# A nanobody against a helical face of a DUF4288 protein

A methionine near the end of a helix marked this site on a DUF4288 domain-containing protein from Bacteroidota. All structures and binding effects described here were calculated, and none was measured.

Target sequence: MTKLPEGMNWYLAKLVYQIVTGEGRHMPQFDIQYRLIRAEDTSWALEKAQILGKMGETSFSNVKNELVRWKFLAVEDISRIASLDDGEQVYGQIVEPGDPGEYVAMTRAKARRILEARAIGE

Starting nanobody: EVQLVESGGGLVQAGGSLRLFCAASGFTLSDYYIAWLRQAPGKRREWVALIKTDGSTSYADSVKDRFTISRDNAKNTVSLQMNSLKPEDTAIYFCARFKGYDLDLWGQGTQVTVSS

Here is the predicted structure of the unmutated complex.
């Protein structure tokens, strides 16, 4: 485990980017990144996360010579991690979806894809 | 021996301008991401501006279009041009270096005071 200096805590920050491509022919895309941050308190963890978000902005030209940009939108969530040990929770979210049956079906489909990928790689 | 030293702070009237400088010794500034941060009396530190190794820049919303961060590689300095200053810009301004994802080196800061 990475050792924490005295007076520091671990935080989990959720960073959201919008991927913007050229002039409008692509479906909007978003990149959600989770980052571990060392900080003395939540206020500084948030400031550090905002800097990291700006650091992650980048751009390049795709094969069609269109500019593709990662535009940082926000730190959507930041929470303190009490412990970085085996089995400890680092992130949690309670959701109330509009269609719970659809949510359950999608959850199971995602889980099945993980199992199918492992069976192929065996 | 590795250090950052800020200069250029002072007293200025609202609407005025000021240019801060950050000089590095013991390392090459252009090898690192450099940030300006500030701390007003009784307030928490907040970031102000960032310059990346490739020269691209980013700003906090509160200073965007008024402040400009730039780097002079020949002098091994970073500067912060501050225009249209407001009383709420009053703070101690720090430059800091990122090593990886940590701000591992800070200057002592330079005071900027904006009077109405």
């Amino acid at each position: 485990m990475t050792k924490l200096p005295e007076g520091m805590n671990w935080y989990l920050a959720k960073l959201v980017y919008q991927i913007v491509t050229g002039e409008g022919r692509h479906m909007p895309q978003f990149d959600i990144q989770y980052r571990l941050i060392r900080a003395e308190d939540t206020s500084w963890a948030l400031e550090k996360a905002q800097i990291l978000g700006k650091m992650g902005e980048t751009s390049f030209s795709n094969v069609k010579n269109e500019l593709v940009r990662w535009k940082f939108l926000a730190v959507e969530d930041i929470s303190r991690i009490a412990s970085l040990d085996d089995g400890e929770q680092v992130y949690g979210q309670i959701v109330e979806p509009g269609d719970p049956g659809e949510y359950v079906a999608m959850t199971r489909a995602k889980a099945r894809r993980i199992l199918e990928a492992r069976a192929i790689g065996e | 021996e590795v250090q950052l030293v800020e200069s250029g702070g002072g007293l200025v009237q609202a609407g005025g301008s000021l240019r801060l400088f950050c000089a590095a010794s013991g390392f090459t500034l252009s090898d690192y991401y450099i940030a300006w941060l500030r701390q007003a009396p009784g307030k928490r530190r907040e970031w102000v501006a960032l310059i990346k190794t490739d020269g691209s820049t980013s700003y906090a919303d509160s200073v965007k279009d008024r402040f400009t961060i730039s780097r002079d590689n020949a002098k091994n300095t970073v500067s912060l041009q501050m225009n249209s200053l407001k009383p709420e810009d009053t703070a101690i301004y720090f430059c800091a270096r990122f090593k990886g994802y940590d701000l591992d080196l800070w200057g002592q800061g330079t005071q900027v005071t904006v009077s109405s």

Numbering runs sequentially along each chain, without an antibody scheme. Target residues are labelled as such, and all others belong to the nanobody. Initially, the CDR loops surrounded target Met55, while framework residues covered target Trp44 further along the helix. Each trial was compared with the reference, the best design so far, and replacements were kept only where stated.

## Trial 1: p.Leu50Lys, p.Ser58Tyr and p.Phe98Tyr

These replacements were predicted to destabilize the complex greatly, leaving no reliable pose. Leu50 (CDR2) had rested against target Lys54 and Met55, Ser58 (CDR2) against target Lys54, and Phe98 (CDR3) against target Ile51 and Met55. A lysine beside the target's lysine may have been repelled.

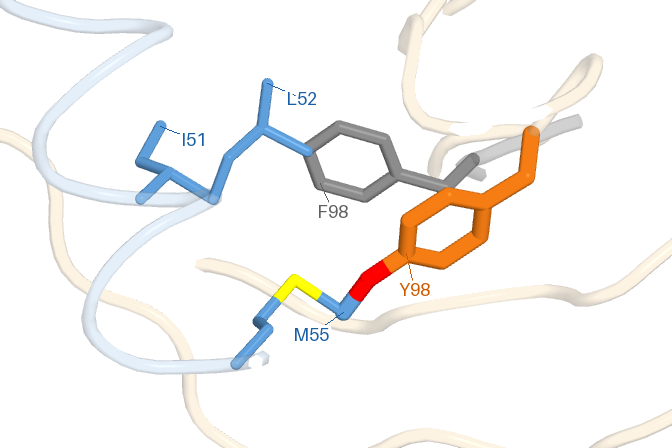
The p.Phe98Tyr replacement beside target Ile51, Leu52 and Met55, with the old side chain gray, the new one orange and target residues blue. In every panel, a dashed line is a polar contact in that particular model; the description keeps to bonds found in a majority of the models.

## Trial 2: p.Leu50Ile and p.Tyr101Leu

The variant was a poorer predicted binder. Ile50 touched target Ile51 instead of target Lys54, and Leu101 (CDR3) kept target Leu52 but lost target Met55. Lys52 also lost hydrogen bonds to the backbone of target Lys54 and Glu57, suggesting that shape mattered even among hydrophobic residues.

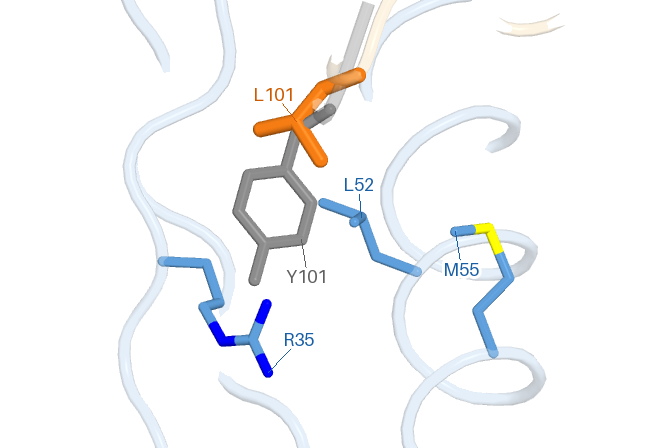
The p.Tyr101Leu replacement with target Arg35, Leu52 and Met55.

## Trial 3: p.Leu50Arg and p.Ser58Trp

Much weaker binding was predicted, and no dependable arrangement emerged. Both original residues had touched target Lys54, where added positive charge and bulk plausibly fitted badly.

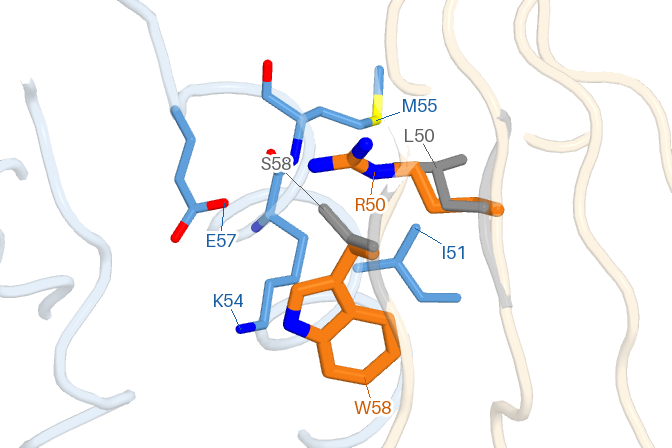
The p.Leu50Arg and p.Ser58Trp replacements, laid onto the earlier pose, near target Ile51, Lys54, Met55 and Glu57.

## Trial 4: p.Lys52Phe, p.Ser58Glu and p.Asp102Tyr

This combination was a far poorer predicted binder and could not be placed with confidence. Phenylalanine could not supply the hydrogen bonds from Lys52 (CDR2) to the target backbone, nor tyrosine the salt bridges from Asp102 (CDR3) to target Arg38 and Lys48.

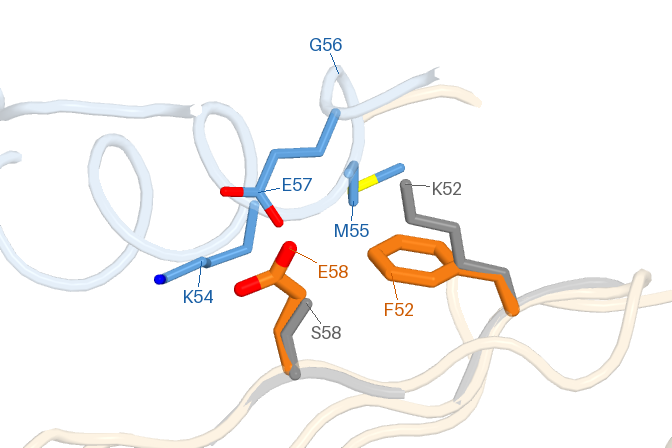
The p.Lys52Phe and p.Ser58Glu replacements, laid onto the earlier pose, near target Lys54, Met55 and Glu57.

## Trial 5: p.Leu50Tyr and p.Asp102Arg

The pair was predicted to destabilize the complex severely, with the pose left uncertain. Arginine reversed a charge that had complemented target Arg38 and Lys48, and tyrosine may have crowded the leucine's space.

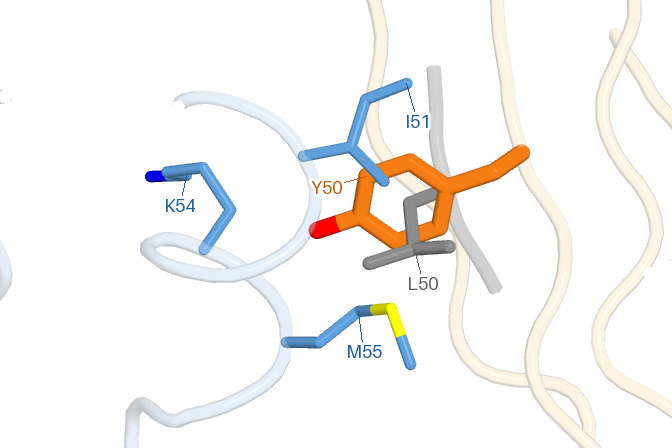
The p.Leu50Tyr replacement with target Ile51, Lys54 and Met55.

## Trial 6: p.Tyr33His and p.Ser58Ala

The variant was predicted to bind more tightly and became the reference. His33 (CDR1) still met target Met55, and Ala58 still met target Lys54. Tyr101 gained target Arg35, but a Lys52 hydrogen bond and salt bridges from Arg44 and Asp102 disappeared, so the contacts did not readily explain the gain.

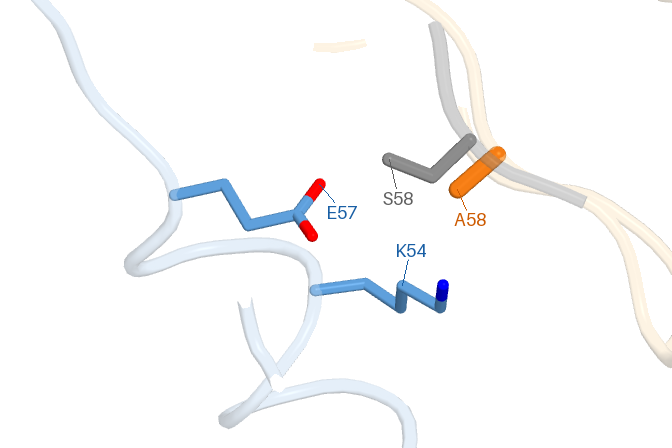
The p.Ser58Ala replacement with target Lys54 and Glu57.

## Trial 7: p.His33Gly, p.Ile51Phe and p.Phe98Trp

These replacements were predicted to stabilize the complex, and all were carried into the new reference. Trp98 added target Leu52 to the phenylalanine's contacts with target Ile51 and Met55, whereas Gly33 and Phe51 (CDR2) only grazed that methionine. Lys52 exchanged its backbone hydrogen bond to target Glu57 for a salt bridge, and Asp102 regained target Lys48. Glycine may have made room for the larger ring, although no replacement was tested alone.

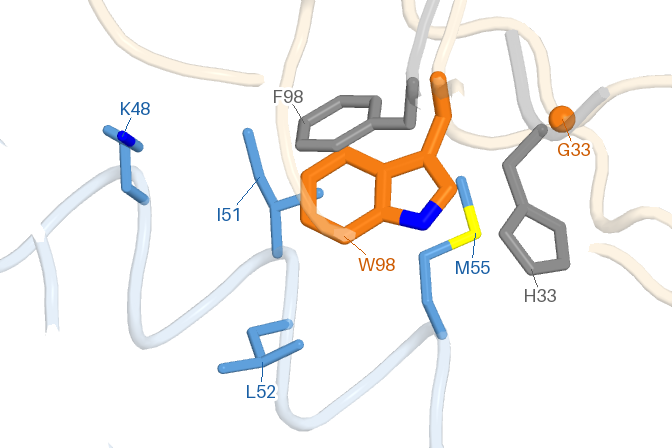
The p.Phe98Trp and p.His33Gly replacements with target Lys48, Ile51, Leu52 and Met55.

## Trial 8: p.Leu50Val, p.Lys52Asn and p.Leu103Ala

Predicted binding was much weaker. Val50 lost target Ile51 and Lys54, Asn52 lacked the lysine's hydrogen bond and salt bridge, and Ala103 (CDR3) no longer reached target Trp44. All these side chains were probably too short.

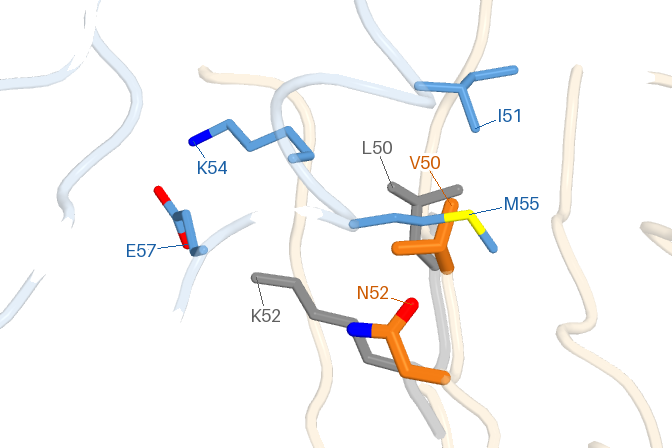
The p.Leu50Val and p.Lys52Asn replacements with target Ile51, Lys54, Met55 and Glu57.

## Trial 9: p.Leu50Ala and p.Asp102Gly

A far poorer predicted binder resulted. Without the leucine's hydrophobic packing and the salt bridge to target Lys48, the nanobody adopted a different pose, in which Ala50 merely brushed target Trp44.

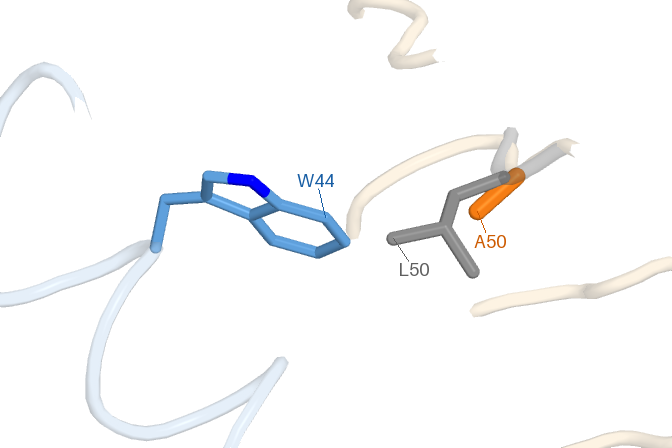
The p.Leu50Ala replacement near target Trp44, with the old binder laid onto the new pose.

## Trial 10: p.Gly33Gln and p.Leu50Tyr

The pair was predicted to bind far more weakly, without a trustworthy pose. Both replacements added bulk around target Met55, perhaps more than that space could hold.

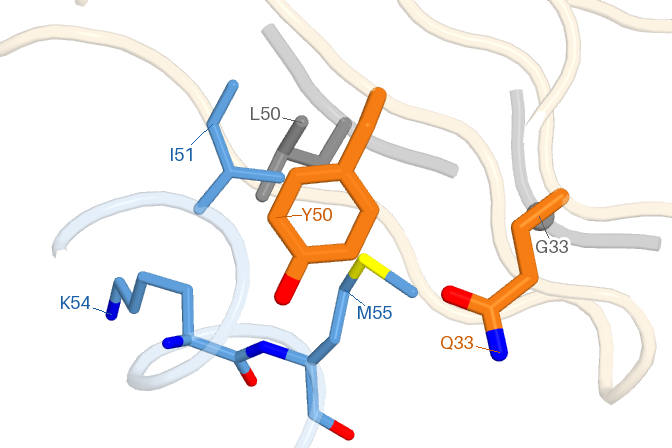
The p.Leu50Tyr and p.Gly33Gln replacements with target Ile51, Lys54 and Met55.

## Trial 11: p.Ala58Glu and p.Trp98Gly

These replacements were predicted to destabilize the complex. Glu58 formed a salt bridge with target Lys54 but lay near the like charge of target Glu57. Gly98 gave up nearly all the tryptophan's packing, and Leu50 lost target Ile51 and Met55. The new bridge apparently could not compensate.

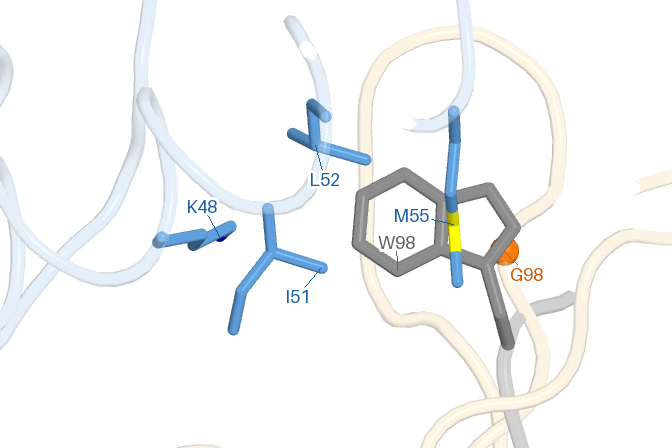
The p.Trp98Gly replacement with target Lys48, Ile51, Leu52 and Met55.

## Trial 12: p.Gly33His and p.Trp98Leu

This design was a much poorer predicted binder. His33 restored contact with target Met55, but Leu98 lost target Ile51 and Leu52, and the Lys52 salt bridge broke. Histidine had served in an earlier reference, which cast suspicion on the leucine or the pairing.

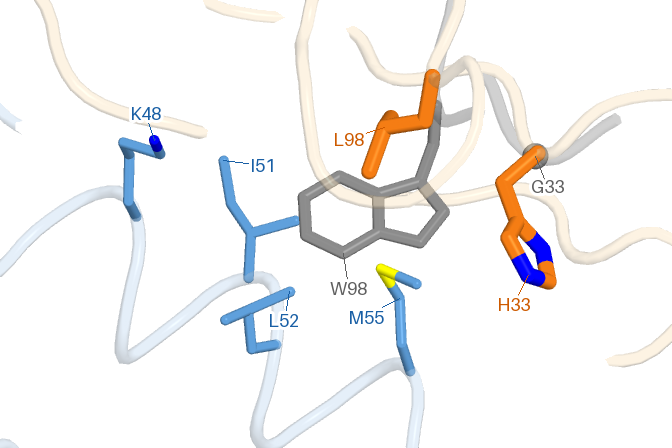
The p.Trp98Leu and p.Gly33His replacements with target Lys48, Ile51, Leu52 and Met55.

## Trial 13: p.Gly33Ser, p.Leu50Asp and p.Lys52Gln

A large predicted destabilization followed. Ser33, like glycine, scarcely reached the target, and Gln52 lost the lysine's polar contacts. Asp50 made only marginal contact with target Ile51 and Met55, nonpolar neighbours unlikely to suit a carboxylate.

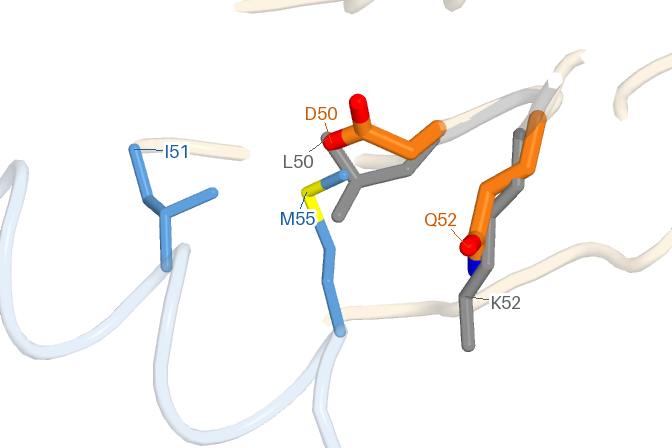
The p.Leu50Asp and p.Lys52Gln replacements near target Ile51 and Met55, with the old binder laid onto the new pose.

## Trial 14: p.Phe51Leu, p.Lys52Ile and p.Trp98Ile

The variant was predicted to bind much more weakly. Leu51 made no lasting contact, and both isoleucines retained only target Met55. Hydrophobicity alone seemed unable to replace the lysine's amine or the tryptophan's breadth.

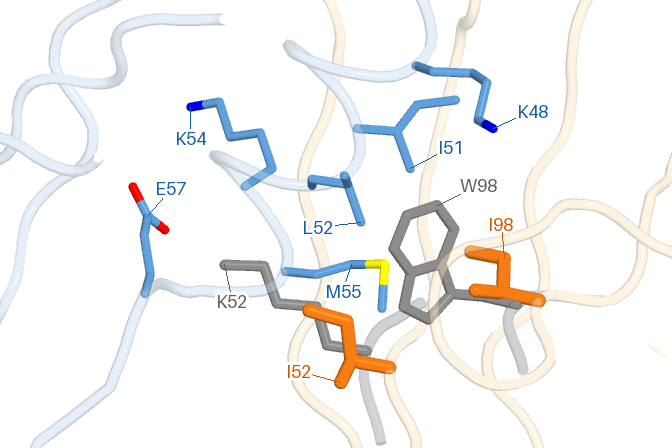
The p.Trp98Ile and p.Lys52Ile replacements with target Ile51, Leu52, Lys54, Met55 and Glu57.

## Trial 15: p.Gly33Ile, p.Trp98Ile and p.Leu103Gln

Together these were predicted to destabilize the complex strongly. The pose shifted: Ile33 touched target Met55, Ile98 moved to target Trp44, and Gln103 left that ring for target Pro5 and Met8. Asp104 gained contacts, but Lys52 lost its polar ones.

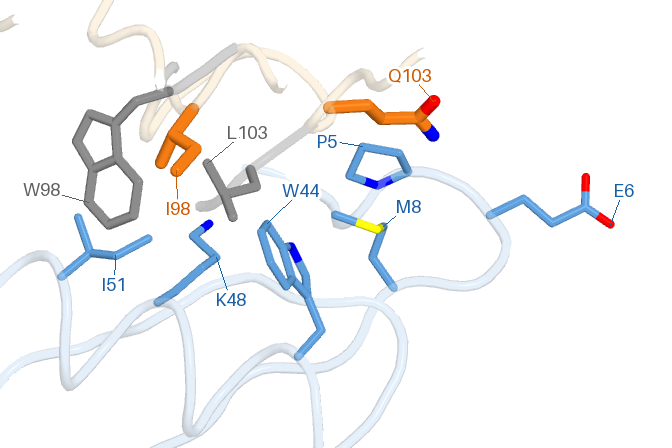
The p.Trp98Ile and p.Leu103Gln replacements near target Pro5, Met8, Trp44 and Ile51, with the old binder laid onto the new pose.

## Trial 16: p.Ile34Arg and p.Phe51Tyr

The result was a far poorer predicted binder. Ile34 (CDR1) and Phe51 had only skimmed target Met55, yet Leu50 lost target Lys54 and Met55, and Lys52 its salt bridge. Positions 34 and 51 usually face a nanobody's core, so polar groups there may have disturbed the loops.

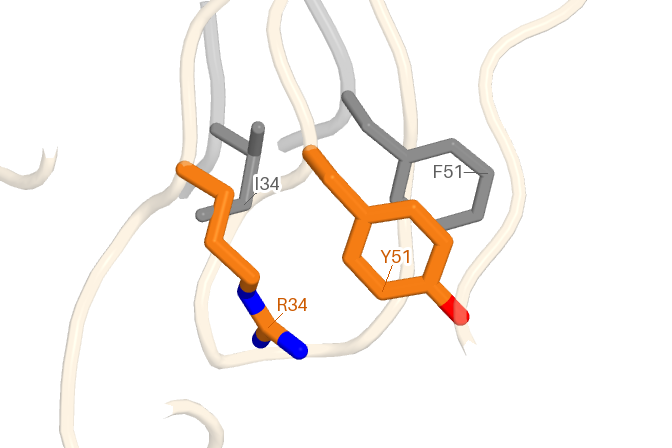
The p.Ile34Arg and p.Phe51Tyr replacements, with no target residue close enough to be drawn.

## Trial 17: p.Gly33Lys and p.Asp102Glu

Binding was predicted to be far weaker. Lys33 reached target Met55, and Glu102 paired with target Arg38 as well as target Lys48. Leu50 lost target Ile51, but the contacts otherwise explained little of the decline.

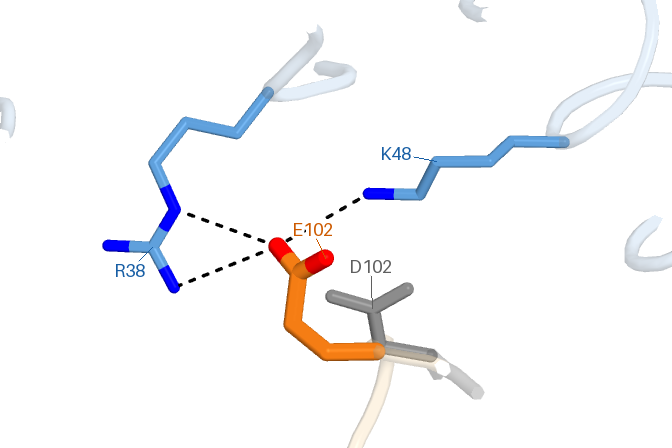
The p.Asp102Glu replacement with target Arg38 and Lys48.

## Trial 18: p.Lys52Gln and p.Trp98Gln

The two glutamines made a much poorer predicted binder. Gln52 lost the bonds to target Lys54 and Glu57, while Gln98 lost target Ile51 and placed an amide against a hydrophobic patch. A new hydrogen bond from Tyr101 to target Arg35 seemingly did not offset this.

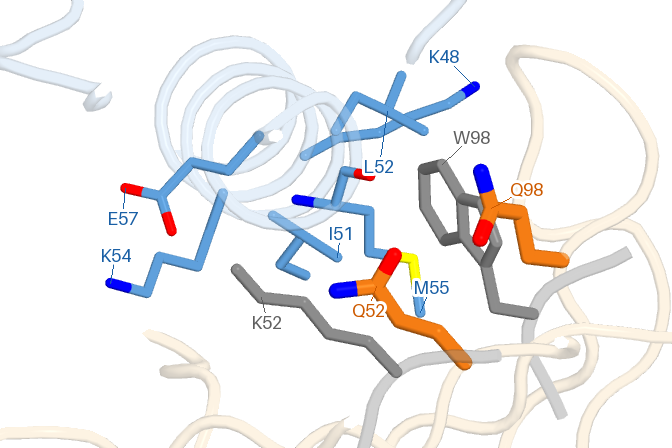
The p.Trp98Gln and p.Lys52Gln replacements with target Ile51, Leu52, Lys54, Met55 and Glu57.

## Trial 19: p.Trp98His and p.Asp102Glu

This pair was predicted to destabilize the complex greatly. Glu102 again added a salt bridge to target Arg38, but His98 retained only target Met55. Its smaller, more polar ring probably covered too little of the patch.

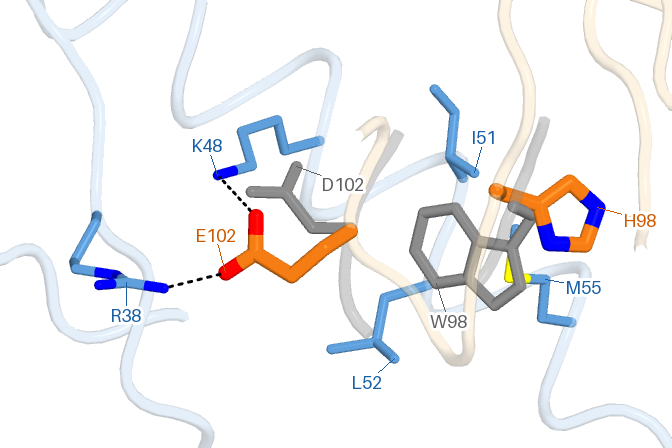
The p.Trp98His and p.Asp102Glu replacements with target Arg38, Lys48, Ile51, Leu52 and Met55.

## The final design

The best design came from trial 7 and carried p.Tyr33Gly, p.Ile51Phe, p.Ser58Ala and p.Phe98Trp relative to the start. It was predicted to bind far more tightly than the starting nanobody, with moderate confidence in the modelled interface.

Final sequence: EVQLVESGGGLVQAGGSLRLFCAASGFTLSDYGIAWLRQAPGKRREWVALFKTDGSTAYADSVKDRFTISRDNAKNTVSLQMNSLKPEDTAIYFCARWKGYDLDLWGQGTQVTVSS

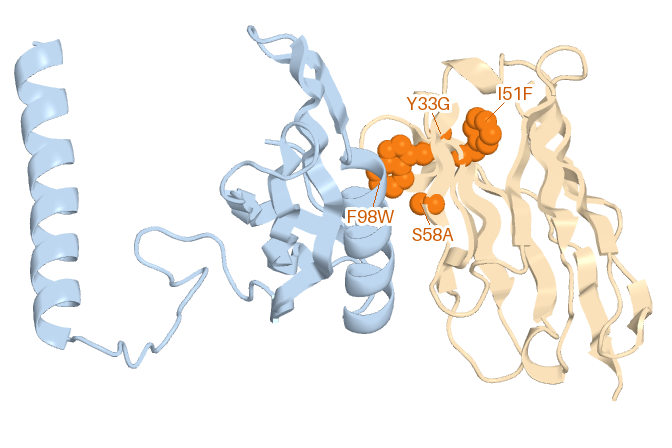
The final complex, with the target pale blue, the binder pale orange and side chains differing from the start as orange spheres.

## What the target wanted from a binder

The predictions favored hydrophobic cover along the helix. Trp98 spanned target Ile51, Leu52 and Met55, flanked by Leu50 and Tyr101, while Leu37, Arg45, Leu103 and Trp106 enclosed target Trp44. Framework Trp47 added packing and hydrogen bonds to target Glu47 and Gln50. Complementary charges bordered this surface: Lys52 met target Glu57 and the backbone of target Lys54, Asp102 met target Lys48, and Arg44 met target Asp41.

Because replacements were always combined, individual preferences remained inferences. The predictions favored leucine at 50, a broad aromatic at 98, lysine at 52, aspartate at 102, small residues at 33 and 58, and nonpolar ones at 34, 51 and 103. They disfavored resizing or charging position 50, removing the amine at 52, and giving up hydrophobic packing for extra salt bridges.